Designing a minibinder for archaeal RNA polymerase subunit F

The target is subunit F of an archaeal DNA-directed RNA polymerase, or a domain of it: MGDILEIKNITVAEAKEIINTQLKDKKDLSLAEGKIKDFFNKTTTPSVEKVRVQAKELDSLGLPFELVVQLLDMQPQDTDDLRLAFSKQLVDYDSSMQTKILKVFRA

The starting binder is an 83-residue miniprotein: GEDDDEEEEILLIIQDENGDPTRPFLVKHKNFSKETLIEALEQIAEKLGFEDVKELLKHPNLFVVAFADGDDDDFDEFLEELQ

Folding the sequences together gives this model.
Amino acid sequence: MGDILEIKNITVAEAKEIINTQLKDKKDLSLAEGKIKDFFNKTTTPSVEKVRVQAKELDSLGLPFELVVQLLDMQPQDTDDLRLAFSKQLVDYDSSMQTKILKVFRA
Amino acid sequence: GEDDDEEEEILLIIQDENGDPTRPFLVKHKNFSKETLIEALEQIAEKLGFEDVKELLKHPNLFVVAFADGDDDDFDEFLEELQ
Repeated sequence: MGDILEIKNITVAEAKEIINTQLKDKKDLSLAEGKIKDFFNKTTTPSVEKVRVQAKELDSLGLPFELVVQLLDMQPQDTDDLRLAFSKQLVDYDSSMQTKILKVFRA
Repeated sequence: GEDDDEEEEILLIIQDENGDPTRPFLVKHKNFSKETLIEALEQIAEKLGFEDVKELLKHPNLFVVAFADGDDDDFDEFLEELQ
């Protein structure tokens, strides 16, 4: 077994929370830490609490994990947004499923 | 006792060429090194469908090595050499 134990794709909202927590009181930021702090200061994300609720609802629909993460990051508002996400993941879902997905994000 | 320093996490953030939200990856590892970073990038490139790490890094990428014990300057220099 190599030194890597797990690689997990997480949402941007989760990454922002991790970075904000780790850099909150740090006196001297590296160049990379400074760049990512600036990036997240300019990036609007939903709250982690909202994303966690949405994730549970999407998981109940049986969607592939990578699609779930993409949808949580995108926060789709209409079927055009969904079709973009489906195209990127090479999947297709009917209008009934699309309505269920949009309900997660419009509630 | 507990093996307190065996498992650490780094956060890698990859931004696509359009500036869309990064694809953050949380990498759990035992011993962080430049080799561990290369291995993580190779696995991420494979997951995303890139031929290798150099192809992954052709797209505008933002890399953050949060939680790493190593010197961040060393990793920044290494990433620049890959590009």

The site has two parts. An extended stretch of the target, from Asp3 to Ile10, pairs backbone to backbone with the binder's second strand and lies against its first helix. Beside it, target helices present nonpolar side chains such as Ala15, Ile19, Ile36 and Phe39, bordered by the charged Glu33 and Lys35.

Every structure and every verdict on binding here comes from computation, not measurement. Each mutant is built on, and compared with, the template, meaning the best design so far. Replacements always refer to the binder.

1. If you tried Q15F and A66V, what would you expect of predicted binding? An improvement, and this mutant becomes the template. Binder Gln15, in the first strand, only grazes target Phe39, and neither Phe15 nor Val66, in the third strand, keeps a steady hold on the target. Nearby contacts shift: binder Leu12, Ile14 and Asp16 meet target Ile19, Ile36 and Phe39, while binder Glu7 and Leu11 let go. The benefit may be indirect, and neither replacement can be singled out.

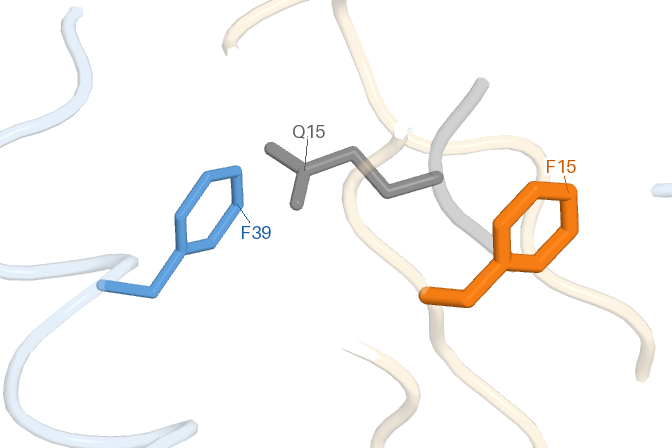
Q15F is shown near target Phe39, with the old side chain gray, the new one orange and the target blue. Throughout, dashed lines are the polar contacts of just the one model drawn; only those that persist from model to model count as bonds in the text.

2. Is predicted binding enhanced by P21F? Yes, and the replacement is kept. Position 21, in the binder's second strand, has no lasting target contact as either residue. The first strand rearranges again, losing the contacts it just gained, while binder Leu11 settles on target Ala15 and Ile18 and binder Glu7 returns to target Leu5. Removing proline may let the strands sit more comfortably, though direct contacts offer no explanation.

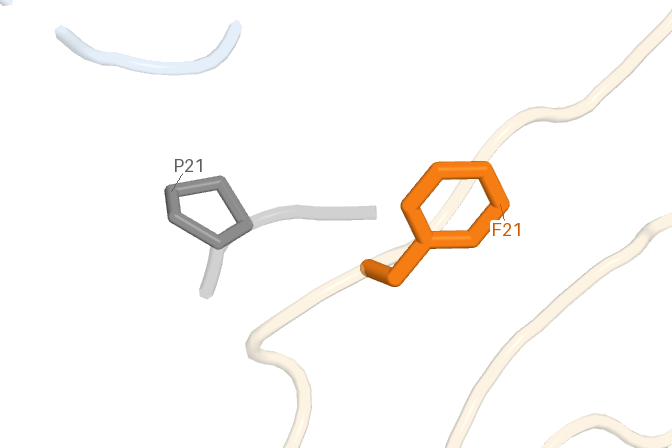
P21F is shown with the old binder laid onto the new pose and no target residue close enough to draw.

3. Is the mutant with I13V, K30R and K47R predicted to be better, worse or tied? Better, so all three enter the template. In the first strand, the smaller Val13 keeps target Ile36 but gives up Ile19. Binder Arg30, like the lysine, pairs with the backbone of target Asp3 and rests on Leu5. In the first helix, Arg47 still lies against target Ile7 and adds a hydrogen bond to its backbone. That bond plausibly helps, but this comparison cannot divide the credit.

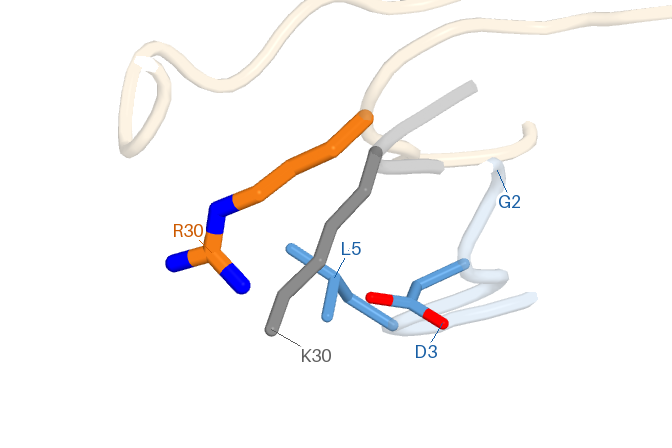
K30R is shown beside target Gly2, Asp3 and Leu5.

4. What would you anticipate for modelled binding with K28N, F63L and V65S? A decline, so the template stands. In the second strand, Asn28 retains the backbone bonds to target Leu5 and Glu6 but loses the lysine's salt bridge to Glu6. In the third strand, Leu63 touches target Lys35 as phenylalanine does, whereas Ser65 keeps only Ala32 of the valine's partners, dropping Glu33 and Ile36. The lost charge pair, the thinner nonpolar packing or both could be responsible.

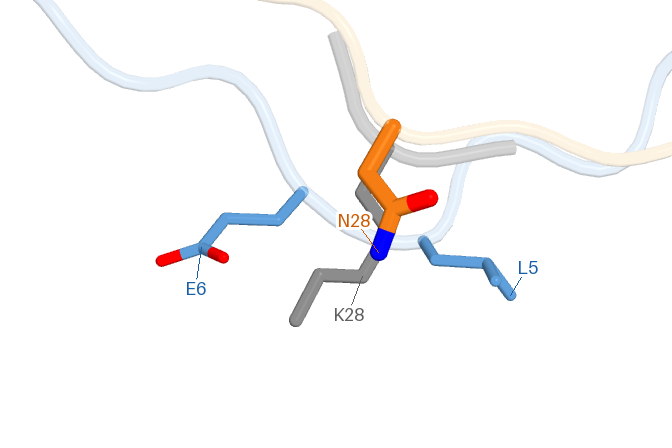
K28N is shown beside target Leu5 and Glu6.

5. Does T36L enhance predicted binding? No, it is essentially unaltered, and the threonine stays. Binder Thr36, in the first helix, rests on target Ile4, and leucine reaches Gly2 and Asp3 as well. Elsewhere, binder Asp73 loses its salt bridge to target Lys26. Covering more of the target's chain end, which is probably mobile, brings no net gain.

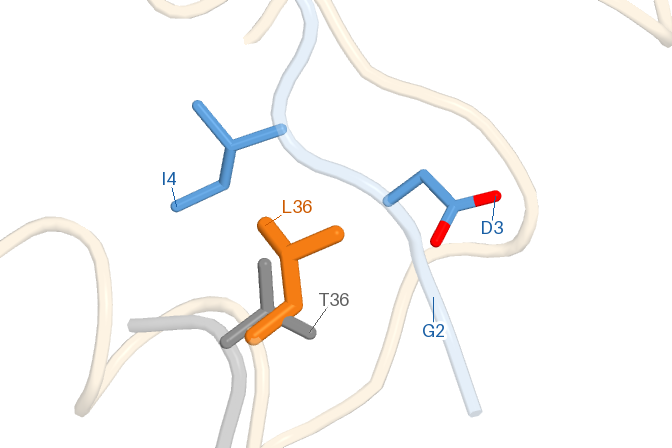
T36L is shown beside target Gly2, Asp3 and Ile4.

6. Tag the prediction for N31G as better, worse or a tie. A tie, and it is not adopted. Binder Asn31, in the loop after the second strand, lies against target Met1, while glycine merely brushes the target's first few residues. The side-chain contact with Met1 appears dispensable.

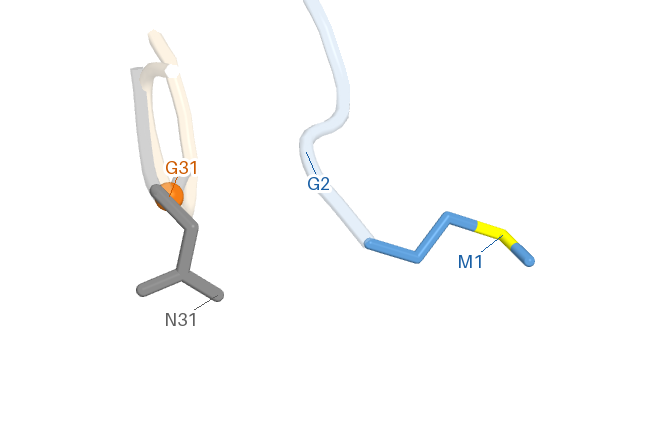
N31G is shown beside target Met1 and Gly2.

7. If you tried G19Y, how would you expect computed binding to respond? Essentially no change, so the template is retained. Binder Gly19, in the loop between the first two strands, hardly reaches target Phe39. Tyrosine lies against Phe39 and Lys35 and hydrogen-bonds to the Lys35 backbone. However, binder Glu17 loses its salt bridge to that same lysine, so one interaction may simply be traded for another.

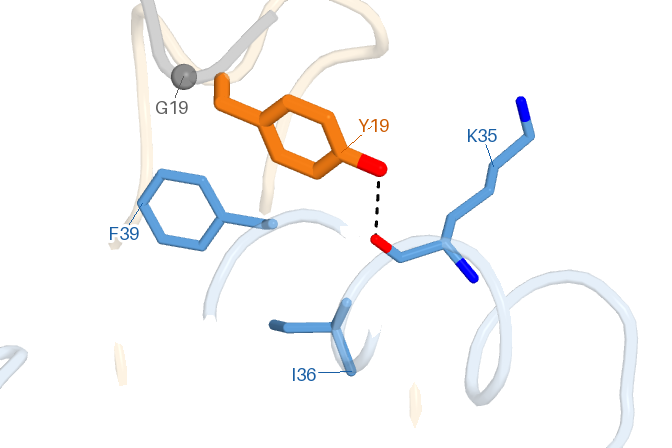
G19Y is shown beside target Lys35, Ile36 and Phe39.

8. Do F25Y, F63W and D72Y together enhance predicted binding? No, it stays about level, and none is kept. Binder Tyr25 covers target Ile7 and Asn9 just as phenylalanine does, and Trp63 adds target Leu31 to the existing Lys35 contact. In the binder's third helix, Tyr72 removes a negative charge near target Glu33 but finds no steady partner, and neighboring Asp73 loses its bridge to target Lys26. The aromatic swaps seem tolerated, although gains and losses could be canceling.

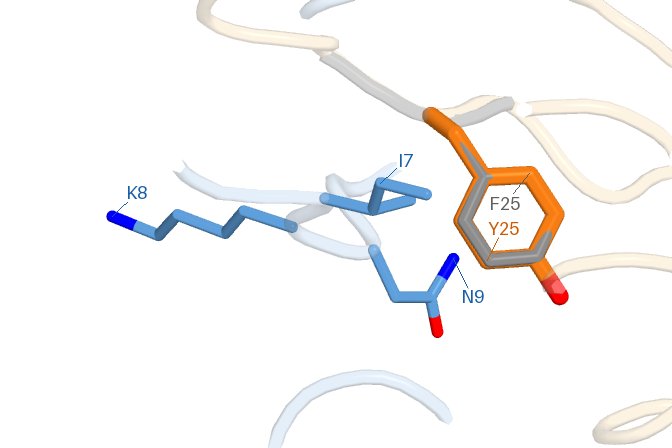
F25Y is shown beside target Ile7, Lys8 and Asn9.

9. Better, worse or a tie: what is predicted for T36A with Q43N? A tie, leaving the template as it is. Both replacements shorten side chains in the binder's first helix, yet Ala36 still meets target Ile4 and Asn43 still meets target Ile7. With alanine, threonine and leucine all faring alike, position 36 seems undemanding about size.

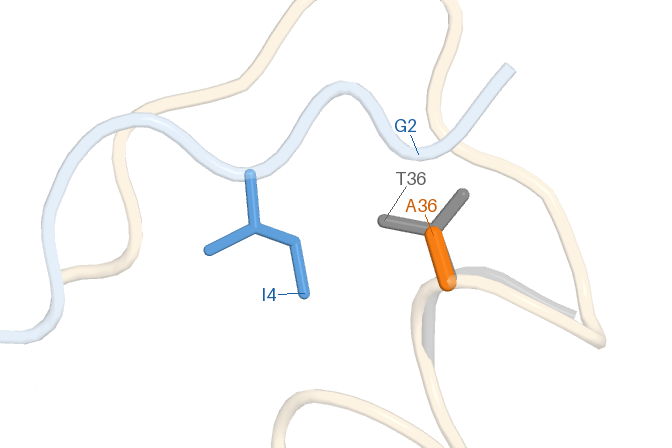
T36A is shown beside target Gly2 and Ile4.

10. What would you expect P24I and D76L to do to modelled binding? A large decline, and both are discarded. Binder Pro24, in the second strand, hydrogen-bonds through its backbone to target Asn9 and Ile10 and nestles against Ile10, Val12 and Ala15. Isoleucine keeps all this and reaches target Phe40, but binder Phe15 slips off target Lys35 and Ile36. In the third helix, Leu76 sheds both a hydrogen bond to target Ser30 and a likely repulsion from Glu33. The bulkier residue at 24 may disturb the fit, though the lost hydrogen bond could also matter.

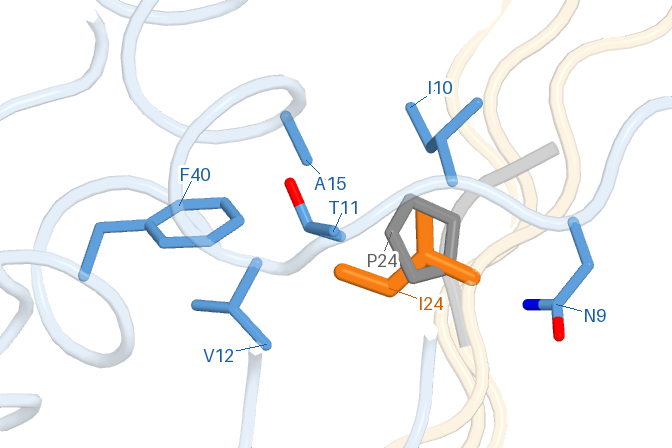
P24I is shown among target Asn9, Ile10, Thr11, Val12, Ala15 and Phe40.

11. Is predicted binding enhanced by K28V, E39H and A40L? No, it is greatly diminished, and the template is unchanged. Binder Val28 preserves the strand pairing but cannot form a salt bridge with target Glu6. In the first helix, His39 touches target Met1 where glutamate skims Ile4, and Leu40 presses on target Ile4 and Ile7, which alanine scarcely reaches. The missing charge at 28 is again a suspect, but leucine might also crowd the target's strand.

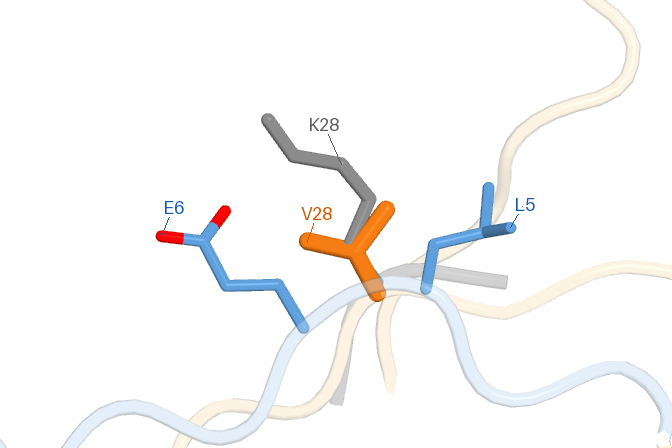
K28V is shown beside target Leu5 and Glu6.

12. Tag the prediction for K28R with H29V as better, worse or a tie. Better, and the pair is carried forward. Binder Arg28 keeps the lysine's backbone bonds and its salt bridge to target Glu6. Next door, His29 only skims the target, whereas valine, a good strand former, sits against target Ile4. Binder Arg30 also gains a salt bridge to target Asp3. Together the replacements seem to match this strand's mix of acidic and nonpolar side chains, though neither is tested alone.

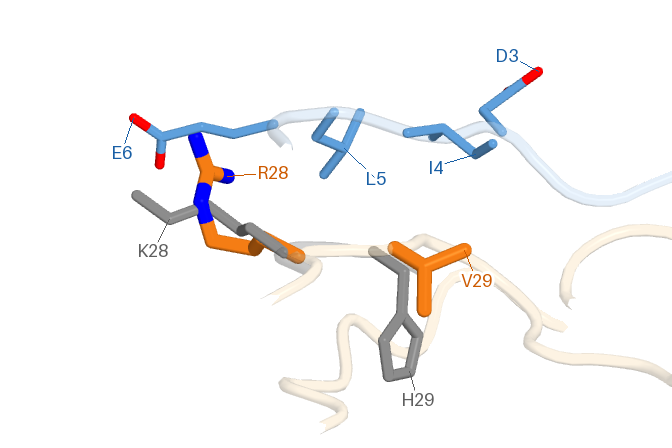
K28R and H29V are shown along target Asp3, Ile4, Leu5 and Glu6.

13. If you tried V13I, what change in predicted binding would you anticipate? A decline, so the valine stays. Binder Ile13 adds target Phe40 to the valine's contact with Ile36. Yet salt bridges from binder Glu17 to target Lys35 and from binder Asp73 to target Lys26 disappear, as does the contact of binder Val65 with target Glu33. The extra carbon may hold the target's helices slightly away, which would fit valine's presence in the improved third mutant.

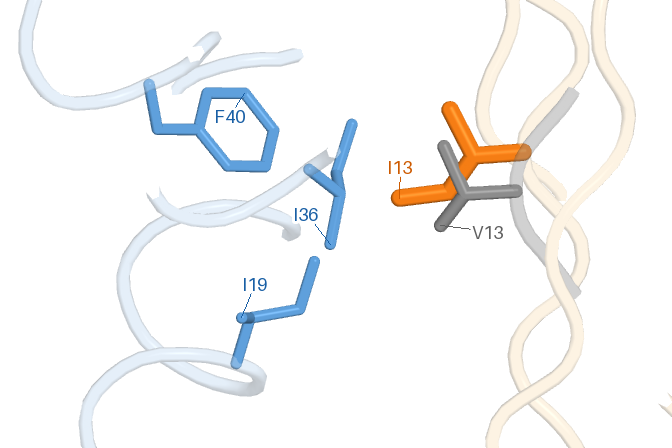
V13I is shown beside target Ile19, Ile36 and Phe40.

14. Do P24I and N31G enhance computed binding? No, it falls sharply, and neither is kept. Binder Ile24 again adds target Phe40 to the proline's contacts, while Gly31 gains a backbone hydrogen bond to target Gly2 that asparagine lacks. The first strand shifts, taking binder Leu11 off target Ala15 and Ile18. Since N31G alone is neutral on an earlier template and both P24I mutants fare much worse, losing the compact, rigid proline is the likelier cause.

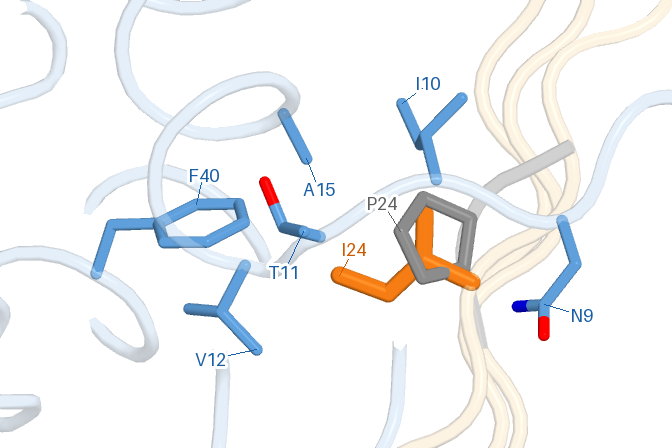
P24I is shown in this mutant among target Asn9, Ile10, Thr11, Val12, Ala15 and Phe40.

15. Is R23K predicted to be better, worse or tied? Tied, so the arginine remains. Binder Arg23, in the second strand, makes only a glancing contact with target Asn9, and lysine makes no steady one. The swap conserves charge at a position that seems to contribute little direct contact.

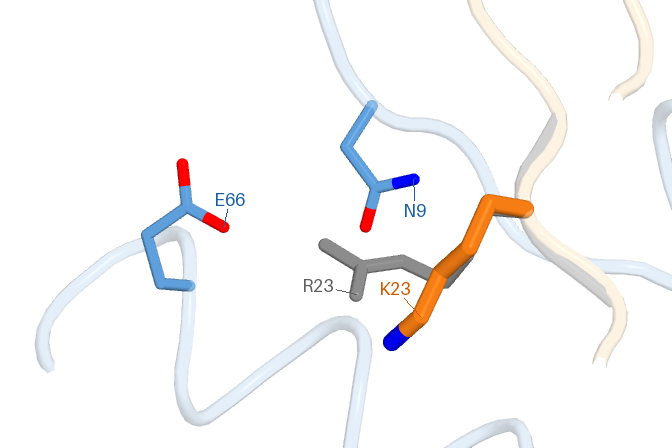
R23K is shown with target Asn9 and Glu66.

16. What would you expect of modelled binding with T36L, L48M and F67Y? A steep decline, and the template stands. Binder Leu36 rests on target Gly2 and Asp3, where threonine now barely reaches the target, and position 48 in the first helix has no steady contact either way. In the third strand, Tyr67 keeps the phenylalanine's partners, target Ile19, Gln22, Leu23 and Glu33, and hydrogen-bonds to Glu33. Binder Leu11, Val65 and Asp73 all lose contacts. T36L is neutral earlier, so suspicion falls on a hydroxyl crowding a partly nonpolar pocket, or on methionine altering the binder's own packing.

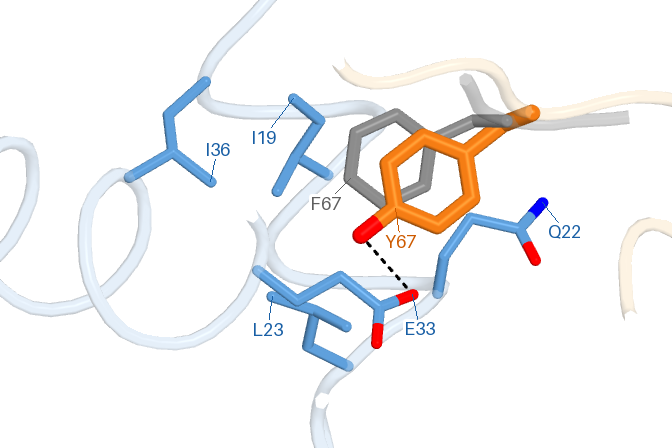
F67Y is shown among target Ile19, Gln22, Leu23, Glu33 and Ile36.

The best design overall is mutant 12, which carries I13V, Q15F, P21F, K28R, H29V, K30R, K47R and A66V. It is predicted to bind far better than the start, with a confidently modelled interface: GEDDDEEEEILLVIFDENGDFTRPFLVRVRNFSKETLIEALEQIAERLGFEDVKELLKHPNLFVVVFADGDDDDFDEFLEELQ

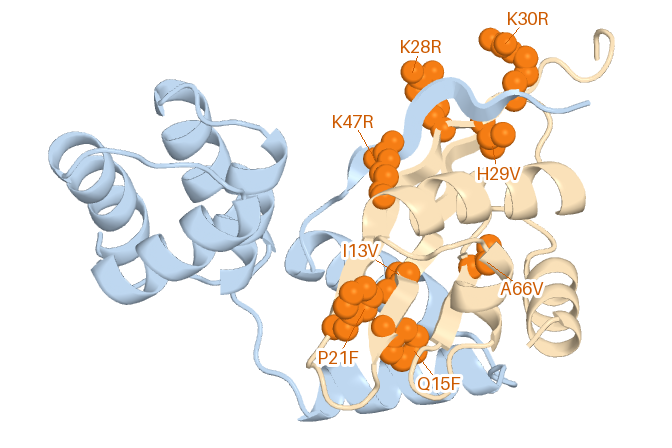
The final complex is shown with the target pale blue, the binder pale orange and side chains that differ from the start as orange spheres.

The predictions favor a binder whose positions 24 to 30 pair with the target's extended strand. They favor proline at 24, an aromatic ring at 25, positive side chains at 28 and 30 facing target Glu6 and Asp3, and valine at 29 against target Ile4. Arg47 supports the pairing by reaching the backbone of target Ile7. Against the target's helices, the favored surface is nonpolar and closely fitted: Leu11, Val13, Phe15, Val65 and Phe67, flanked by Glu17 and Asp73, which pair with target Lys35 and Lys26. Several of these preferences rest on combined replacements and remain inferences.

Binder positions 23, 31 and 36 appear forgiving. The predictions argue against isoleucine at 13 or 24 and, less certainly, against an uncharged residue at 28, serine at 65 or tyrosine at 67. Added contact alone is a poor guide for this target, since a larger side chain often gains a neighbor while established interactions are lost elsewhere.